Researcher: The starting design is a nanobody against a helix-turn-helix family protein from Burkholderiaceae.

Target: MSVLVRDFGAAVRRLREASGWSQEQLAEHAGLNRSYVGEIERGSAIASIVTLDKLARAFNVPIERLLSHPSDGLSLATRPHSAFADPASPL

Nanobody: EVQLVESGGGLVQAGGSLRLSCAASGSTVSGKIAGWYRQAPGKQRVVVASIFPGDVTRYSNSVKGRFTISRDNAKNTVYLQMNSLKPEDTAVYYCWLLPNLWDLYWGQGTQVTVSS

Here is the predicted structure of the unmutated complex.
Amino acid sequence: MSVLVRDFGAAVRRLREASGWSQEQLAEHAGLNRSYVGEIERGSAIASIVTLDKLARAFNVPIERLLSHPSDGLSLATRPHSAFADPASPL
Amino acid sequence: EVQLVESGGGLVQAGGSLRLSCAASGSTVSGKIAGWYRQAPGKQRVVVASIFPGDVTRYSNSVKGRFTISRDNAKNTVYLQMNSLKPEDTAVYYCWLLPNLWDLYWGQGTQVTVSS
């Protein structure tokens, strides 16, 4: 499983939680299968371009924001400056 | 350095209103994802309101119809208007900002206490 796929899944999960949605609600808003949403978030499936468009529309963010990965390629779990790794982080 | 400073908390009687402010520096709030969460003593954090690009807003079920999130891009500030307050709304409220999908910032929090 590539670092990119895992990091994308983490970003989708972050957006879903910021929206106050369950995985089921995200699936409903995006027109995606519920189990597929879970696979994407875990990094178990590679999202298609169509899936990216559906997610971008559901979150009301430009698609390029979903495609913008950190230039150094480090995963969210291993980035020393990422608030996501901080136990005190609200999300 | 991104900094968020919350203000506007305090003691209010049930049924009252408060407006929380979150002044940001080091990053703009325009076009970015921001929101509020709250934490009561001994409880887990709960995201209560979020604002997305295009000013699309989302709320938890417990605050829908009572709370309104907004922002003023010229003042670089995010607001939470809290109406019809209840004792269960008592918590420390934290503003947060997601300037990109990979970094999350939050403020020091402001106490809201709702008396019956």

With residues numbered sequentially along each chain, not by an antibody scheme, how does it sit?

Modeller: The prediction does not settle on a placement for it. All structures and outcomes here are a model's expectations, not measurements, and real binding may differ.

Researcher: The first round is R58F, in the binder's CDR2. What does it do?

Modeller: Arg58 has no dependable contacts to begin with. The replacement ranks worse, so the start remains the working design. The variant has no reliable placement either, leaving the drop unexplained.

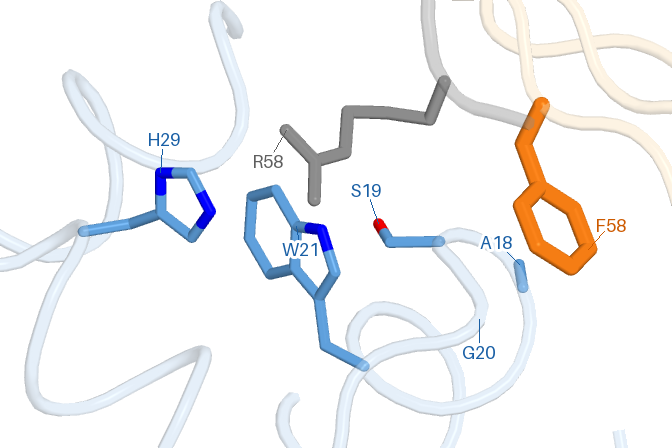
R58F near target Ser19 and Trp21, with the old side chain gray, the new one orange and target residues blue. These views use one predicted model apiece and draw its polar contacts as dashes; the text follows the consensus of the predictions, so the two can differ.

Researcher: What about R58K at the same position?

Modeller: Again, the arginine has no known partners. Lysine ranks about the same and is not carried forward. It preserves the positive charge, but the complex is still too uncertain to interpret.

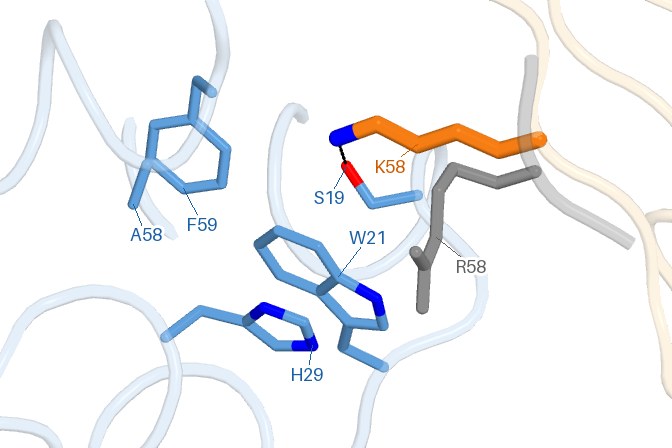
R58K beside target Ser19, Trp21, Ala58 and Phe59.

Researcher: And F52P, also in CDR2?

Modeller: Phe52 cannot be assigned contacts in the starting design. Proline comes out behind in the prediction, so phenylalanine stays. Proline removes an aromatic ring and restricts the backbone, but without a settled pose neither effect can be blamed.

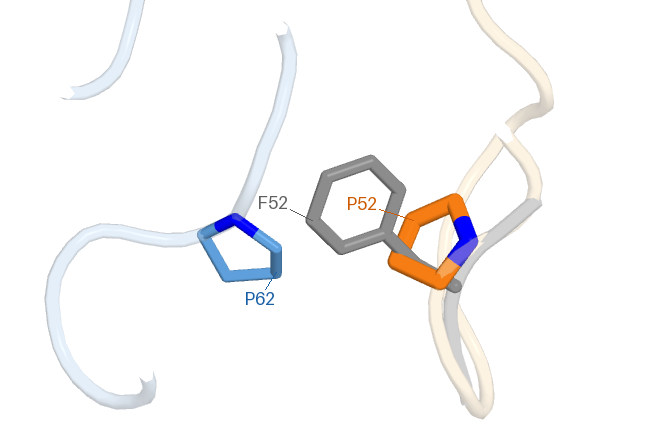
F52P near target Pro62, with the old binder laid onto the new pose.

Researcher: How does L104P, in CDR3, fare?

Modeller: Leu104 likewise has no trustworthy contacts. By the model, the variant is more likely to bind, and it becomes the working design. A defined pose now appears, with Pro104 against Arg14 on a target helix. Proline's ring limits backbone rotation, which may hold CDR3 in a shape that suits this surface.

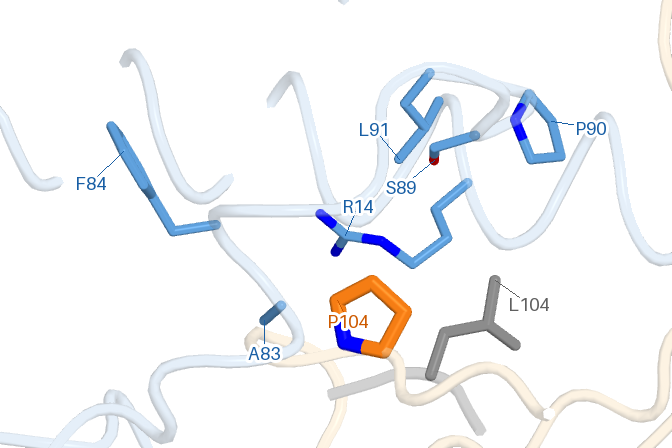
L104P with target Arg14, Ala83 and Phe84.

Researcher: What happens with P104V?

Modeller: Pro104 rests on target Arg14. Valine ranks worse, and proline is kept. The placement becomes uncertain again. Since neither leucine nor valine gives a defined pose, proline's geometry probably matters more here than hydrophobicity alone.

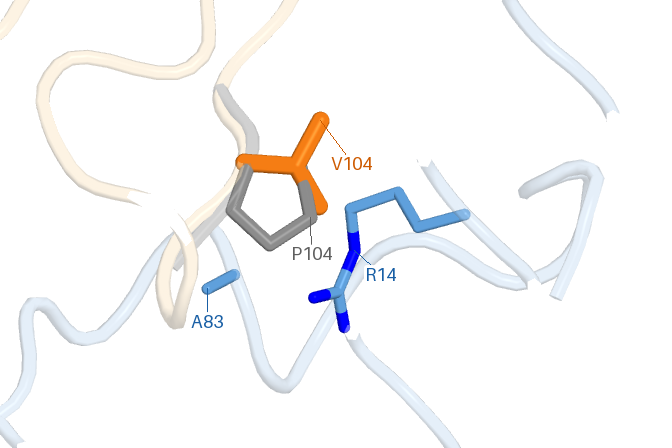
P104V laid onto the earlier design's pose, near target Arg14 and Ala83.

Researcher: What does L101K do in that loop?

Modeller: Leu101 lies against target Leu15, Arg65 and Leu66, while its backbone hydrogen-bonds to target Arg14. The lysine variant comes out behind and is dropped. It has no clear pose. A positive charge plausibly sits badly in a partly hydrophobic patch flanked by arginines.

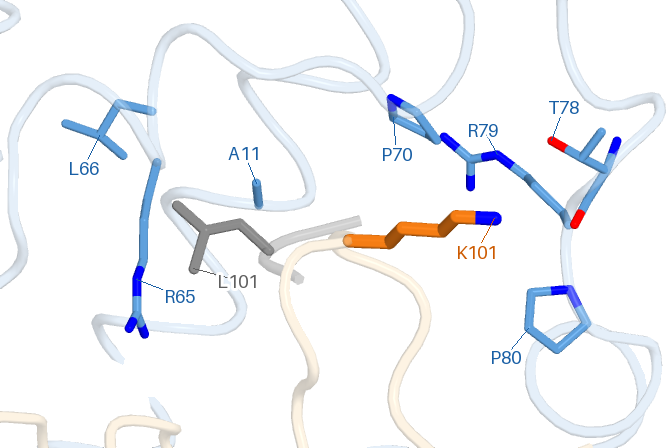
L101K laid onto the earlier design's pose, near target Ala11, Arg65 and Leu66.

Researcher: Back in CDR2, what about F52I?

Modeller: Phe52 now covers target Ala18 and Ser19, at the end of a helix. With isoleucine, the model finds binding far less likely, so Phe52 remains. The nanobody loses its defined placement. Isoleucine is hydrophobic too, but its branched shape may be a poor substitute for a broad, flat ring.

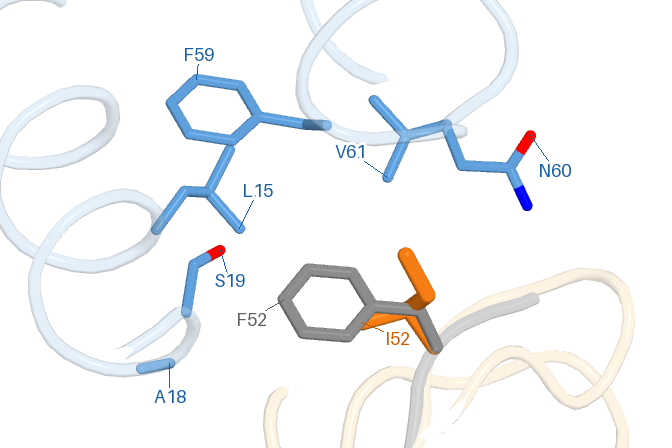
F52I laid onto the earlier design's pose, near target Ala18, Ser19 and Val61.

Researcher: How does W102I, in CDR3, compare?

Modeller: Trp102 spreads across target Asp7, Phe8, Ala11, Ser68, His69 and Pro70, and hydrogen-bonds to the backbone of that serine. Isoleucine ranks worse and is set aside. No dependable pose remains. Its side chain has neither an aromatic face nor a hydrogen-bond donor, and either loss could matter.

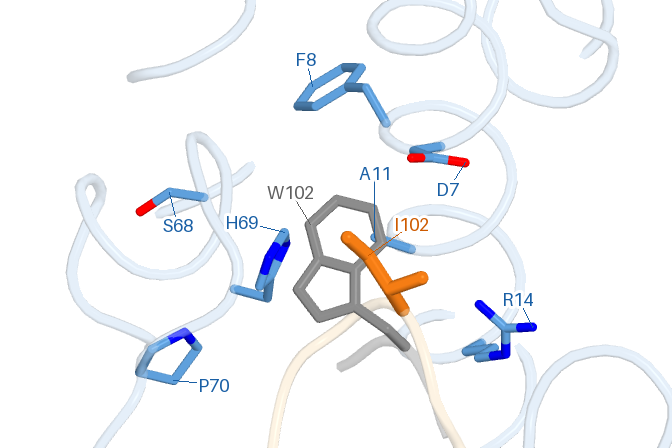
W102I among target Asp7, Phe8, Ser68 and Pro70.

Researcher: What does R58K do with Pro104 in the binder?

Modeller: Arg58 contacts target Ser19 and Trp21, with hydrogen bonds to target Ser19 and the backbone of target Ala58. Lysine comes out behind in the prediction, so arginine stays. Lys58 merely touches target Ser19, suggesting that its amine cannot reproduce the bonding of arginine's wider guanidinium group. Elsewhere, binder Trp102 trades target Ala11 for Leu4 and Leu66, while binder Pro53 and Leu98 lose touch with target Val61 and Arg14, respectively.

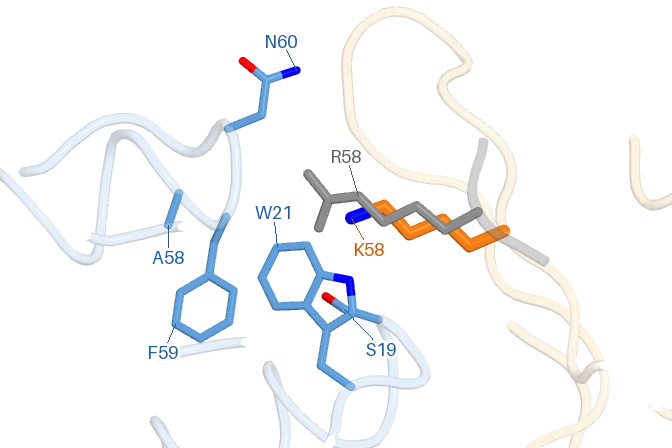
R58K with target Ser19, Trp21 and Ala58.

Researcher: And the replacement F52Y?

Modeller: The phenylalanine ring lies over target Ala18 and Ser19. Tyrosine ranks far worse, leaving the working design unchanged. The model cannot place this variant reliably. Only a hydroxyl has been added, so the site may lack room for it or a partner to bond with it.

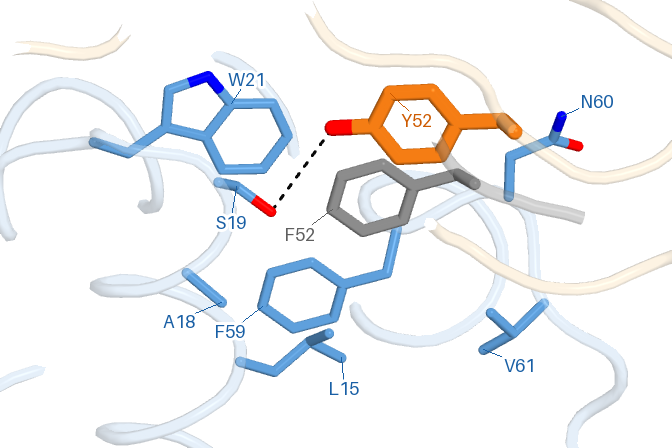
F52Y among target Ala18, Ser19, Phe59 and Val61.

Researcher: What comes of L101P?

Modeller: Leu101 has its side chain on target Leu15, Arg65 and Leu66, and its backbone bonded to target Arg14. Proline makes binding less likely, by the model, and is not kept. The pose is unresolved. Proline may bend the backbone away from that bond or fill the patch poorly.

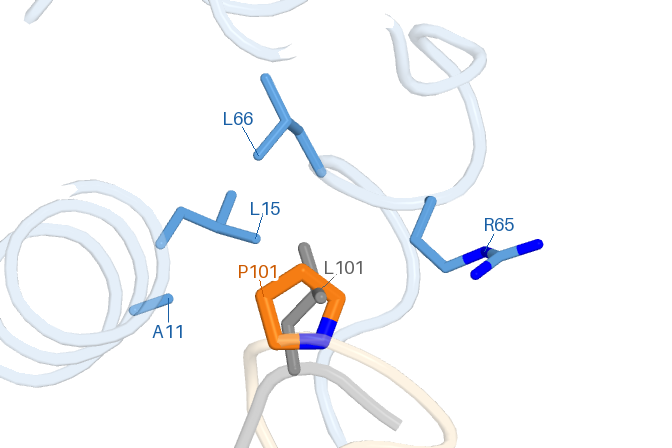
L101P near target Leu15, Arg65 and Leu66.

Researcher: How about W102H?

Modeller: Trp102 bridges the target helix around Asp7 and the target loop from Ser68 to Pro70. Histidine comes out ahead and joins Pro104 in the working design. His102 touches target Asp7, His69 and Pro70 and retains the hydrogen bond to the backbone of target Ser68. Binder Arg58 gains a bond to the backbone of target Phe59, and binder Trp106 meets target Pro87. Histidine and tryptophan both offer a ring with an NH, which isoleucine lacks, and the smaller ring may let the nanobody seat better.

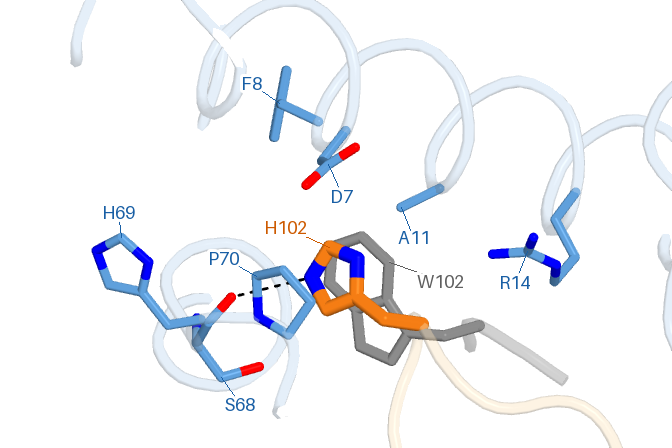
W102H with target Asp7, Ser68, His69 and Pro70.

Researcher: What is the effect of F52T?

Modeller: Phe52 now reaches target Val61 as well as Ala18 and Ser19. Threonine falls far behind in the prediction and is discarded. No clear placement survives. A small, polar side chain probably leaves bare the surface that the ring covered.

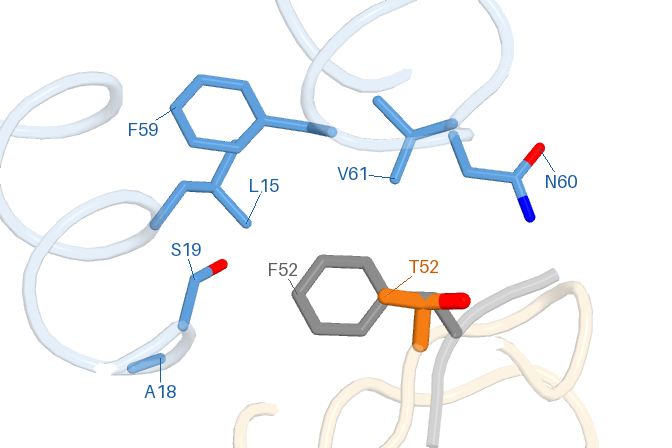
F52T near target Ala18, Ser19 and Val61.

Researcher: And Y105R, in CDR3?

Modeller: Tyr105 only grazes target Thr78. The replacement ranks better, so the working design takes it on. Arg105 has no consistent partner on the target, and binder Trp96 loses its contact with target Arg14. The contacts do not explain this gain.

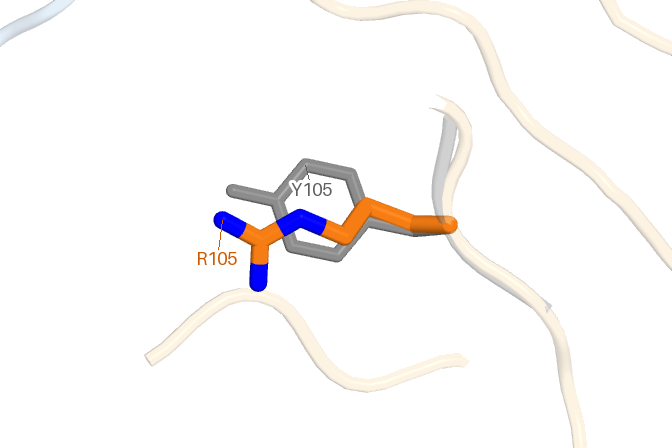
Y105R, with the old binder laid onto the new pose and no target residue close enough to draw.

Researcher: Where does V56T, in CDR2, land?

Modeller: Val56 leans on Asn60 in a target loop. The threonine variant is far less likely to bind, by the model, so valine stays. Thr56 does form a hydrogen bond to that asparagine, in place of the packing. The two side chains are similar in size, so perhaps the bond fails to repay the cost of taking a hydroxyl out of water.

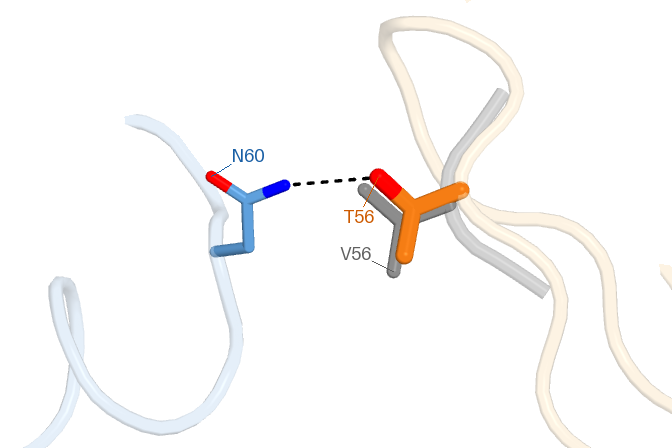
V56T beside target Asn60.

Researcher: What about S50T, in the same loop?

Modeller: Ser50 hydrogen-bonds to the backbone of target Ala18. Threonine ranks far worse and is not adopted. It keeps the bond and also presses against that alanine, while binder Leu101 picks up target Ala11. However, binder Phe52 loses target Ala18 and Val61, and binder Arg58 loses its bond to the backbone of target Phe59. The extra methyl seems to wedge neighbouring contacts apart.

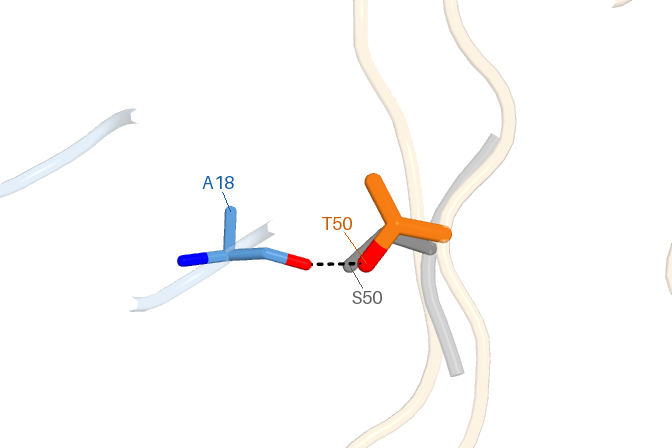
S50T beside target Ala18.

Researcher: How does R58K fare with His102 and Arg105 also in the binder?

Modeller: Arg58 lies against target Ser19, Trp21 and Phe59, bonding to that serine and the backbones of target Ala58 and Phe59. Lysine comes out far behind, and arginine is retained. Lys58 holds only the packing and bond with target Ser19. Binder Phe52 loses that serine, and the backbone of binder Pro53 loses its bond to target Asn60. The same replacement apparently costs more as arginine's network grows.

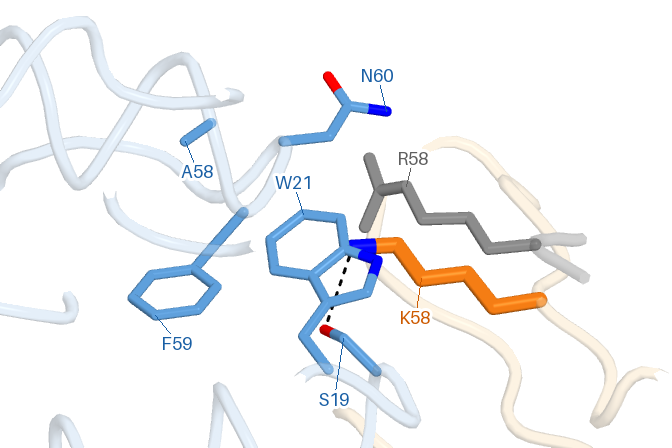
R58K among target Ser19, Trp21, Ala58, Phe59 and Asn60.

Researcher: What does L101V bring?

Modeller: Leu101 still contacts target Leu15, Arg65 and Leu66, with its backbone bonded to target Arg14. By the model, valine makes binding more likely, and it enters the working design. Val101 exchanges target Leu66 for Ala11 and preserves the rest. A compact hydrophobic group may fit closer to the helix, without lysine's charge or proline's backbone constraint.

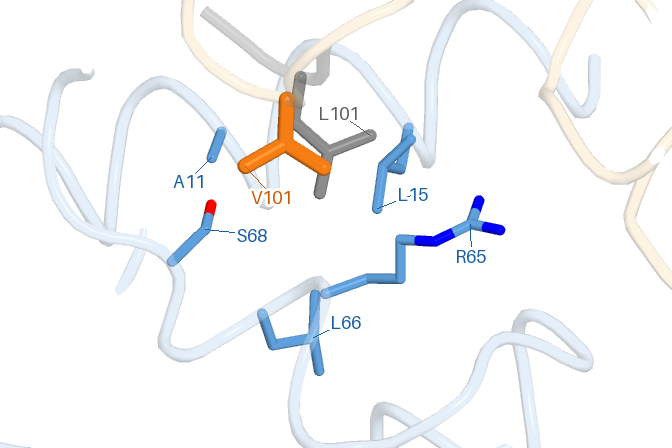
L101V with target Ala11, Leu15, Arg65 and Leu66.

Researcher: And L98F, also in CDR3?

Modeller: Leu98 sits against target Arg14. Phenylalanine ranks worse, so leucine stays. The ring reaches target Arg14, Leu15 and Ala18, but the pose shifts: binder Val47 leaves target Ala18, and binder Phe52 leaves target Phe59. The added bulk probably gains local contact at the expense of the overall fit.

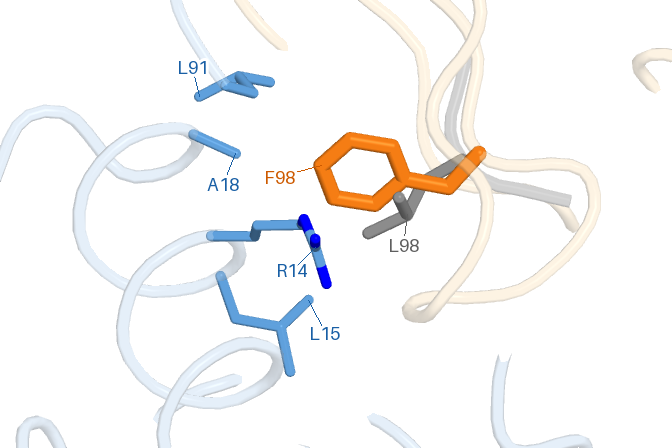
L98F near target Arg14, Leu15 and Ala18.

Researcher: Which design is best overall?

Modeller: It carries L101V+W102H+L104P+Y105R: EVQLVESGGGLVQAGGSLRLSCAASGSTVSGKIAGWYRQAPGKQRVVVASIFPGDVTRYSNSVKGRFTISRDNAKNTVYLQMNSLKPEDTAVYYCWLLPNVHDPRWGQGTQVTVSS

It ranks far better than the start, though its predicted interface is only moderately confident.

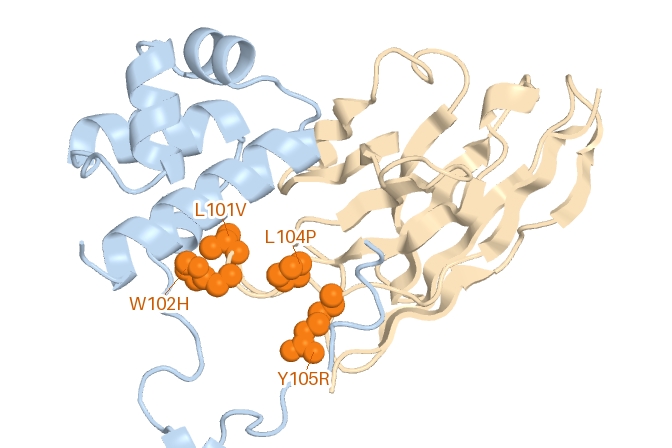
The whole final complex, with the target pale blue, the binder pale orange and side chains that differ from the start as orange spheres.

Researcher: What does this target want from a binder?

Modeller: The predictions favor covering the target helix from Asp7 to Ser19 and the neighbouring stretch from Ala58 to Pro70. In CDR2, they favor a small hydroxyl side chain at position 50 for the backbone of target Ala18, phenylalanine at 52, nonpolar valine at 56, and arginine at 58 to bond with the target backbone. In CDR3, they favor leucine at 98 and proline at 104 against target Arg14, a compact hydrophobic residue at 101, and a small hydrogen-bonding ring at 102 for target Ser68. Binder Arg105 is preferred without an evident contact.

In the binder, they disfavor lysine or proline at 101, isoleucine at 102 and extra bulk at 98. They also warn against seemingly mild replacements in CDR2, where an added methyl at 50, a hydroxyl at 52 or 56, or lysine at 58 can make predicted binding far less likely.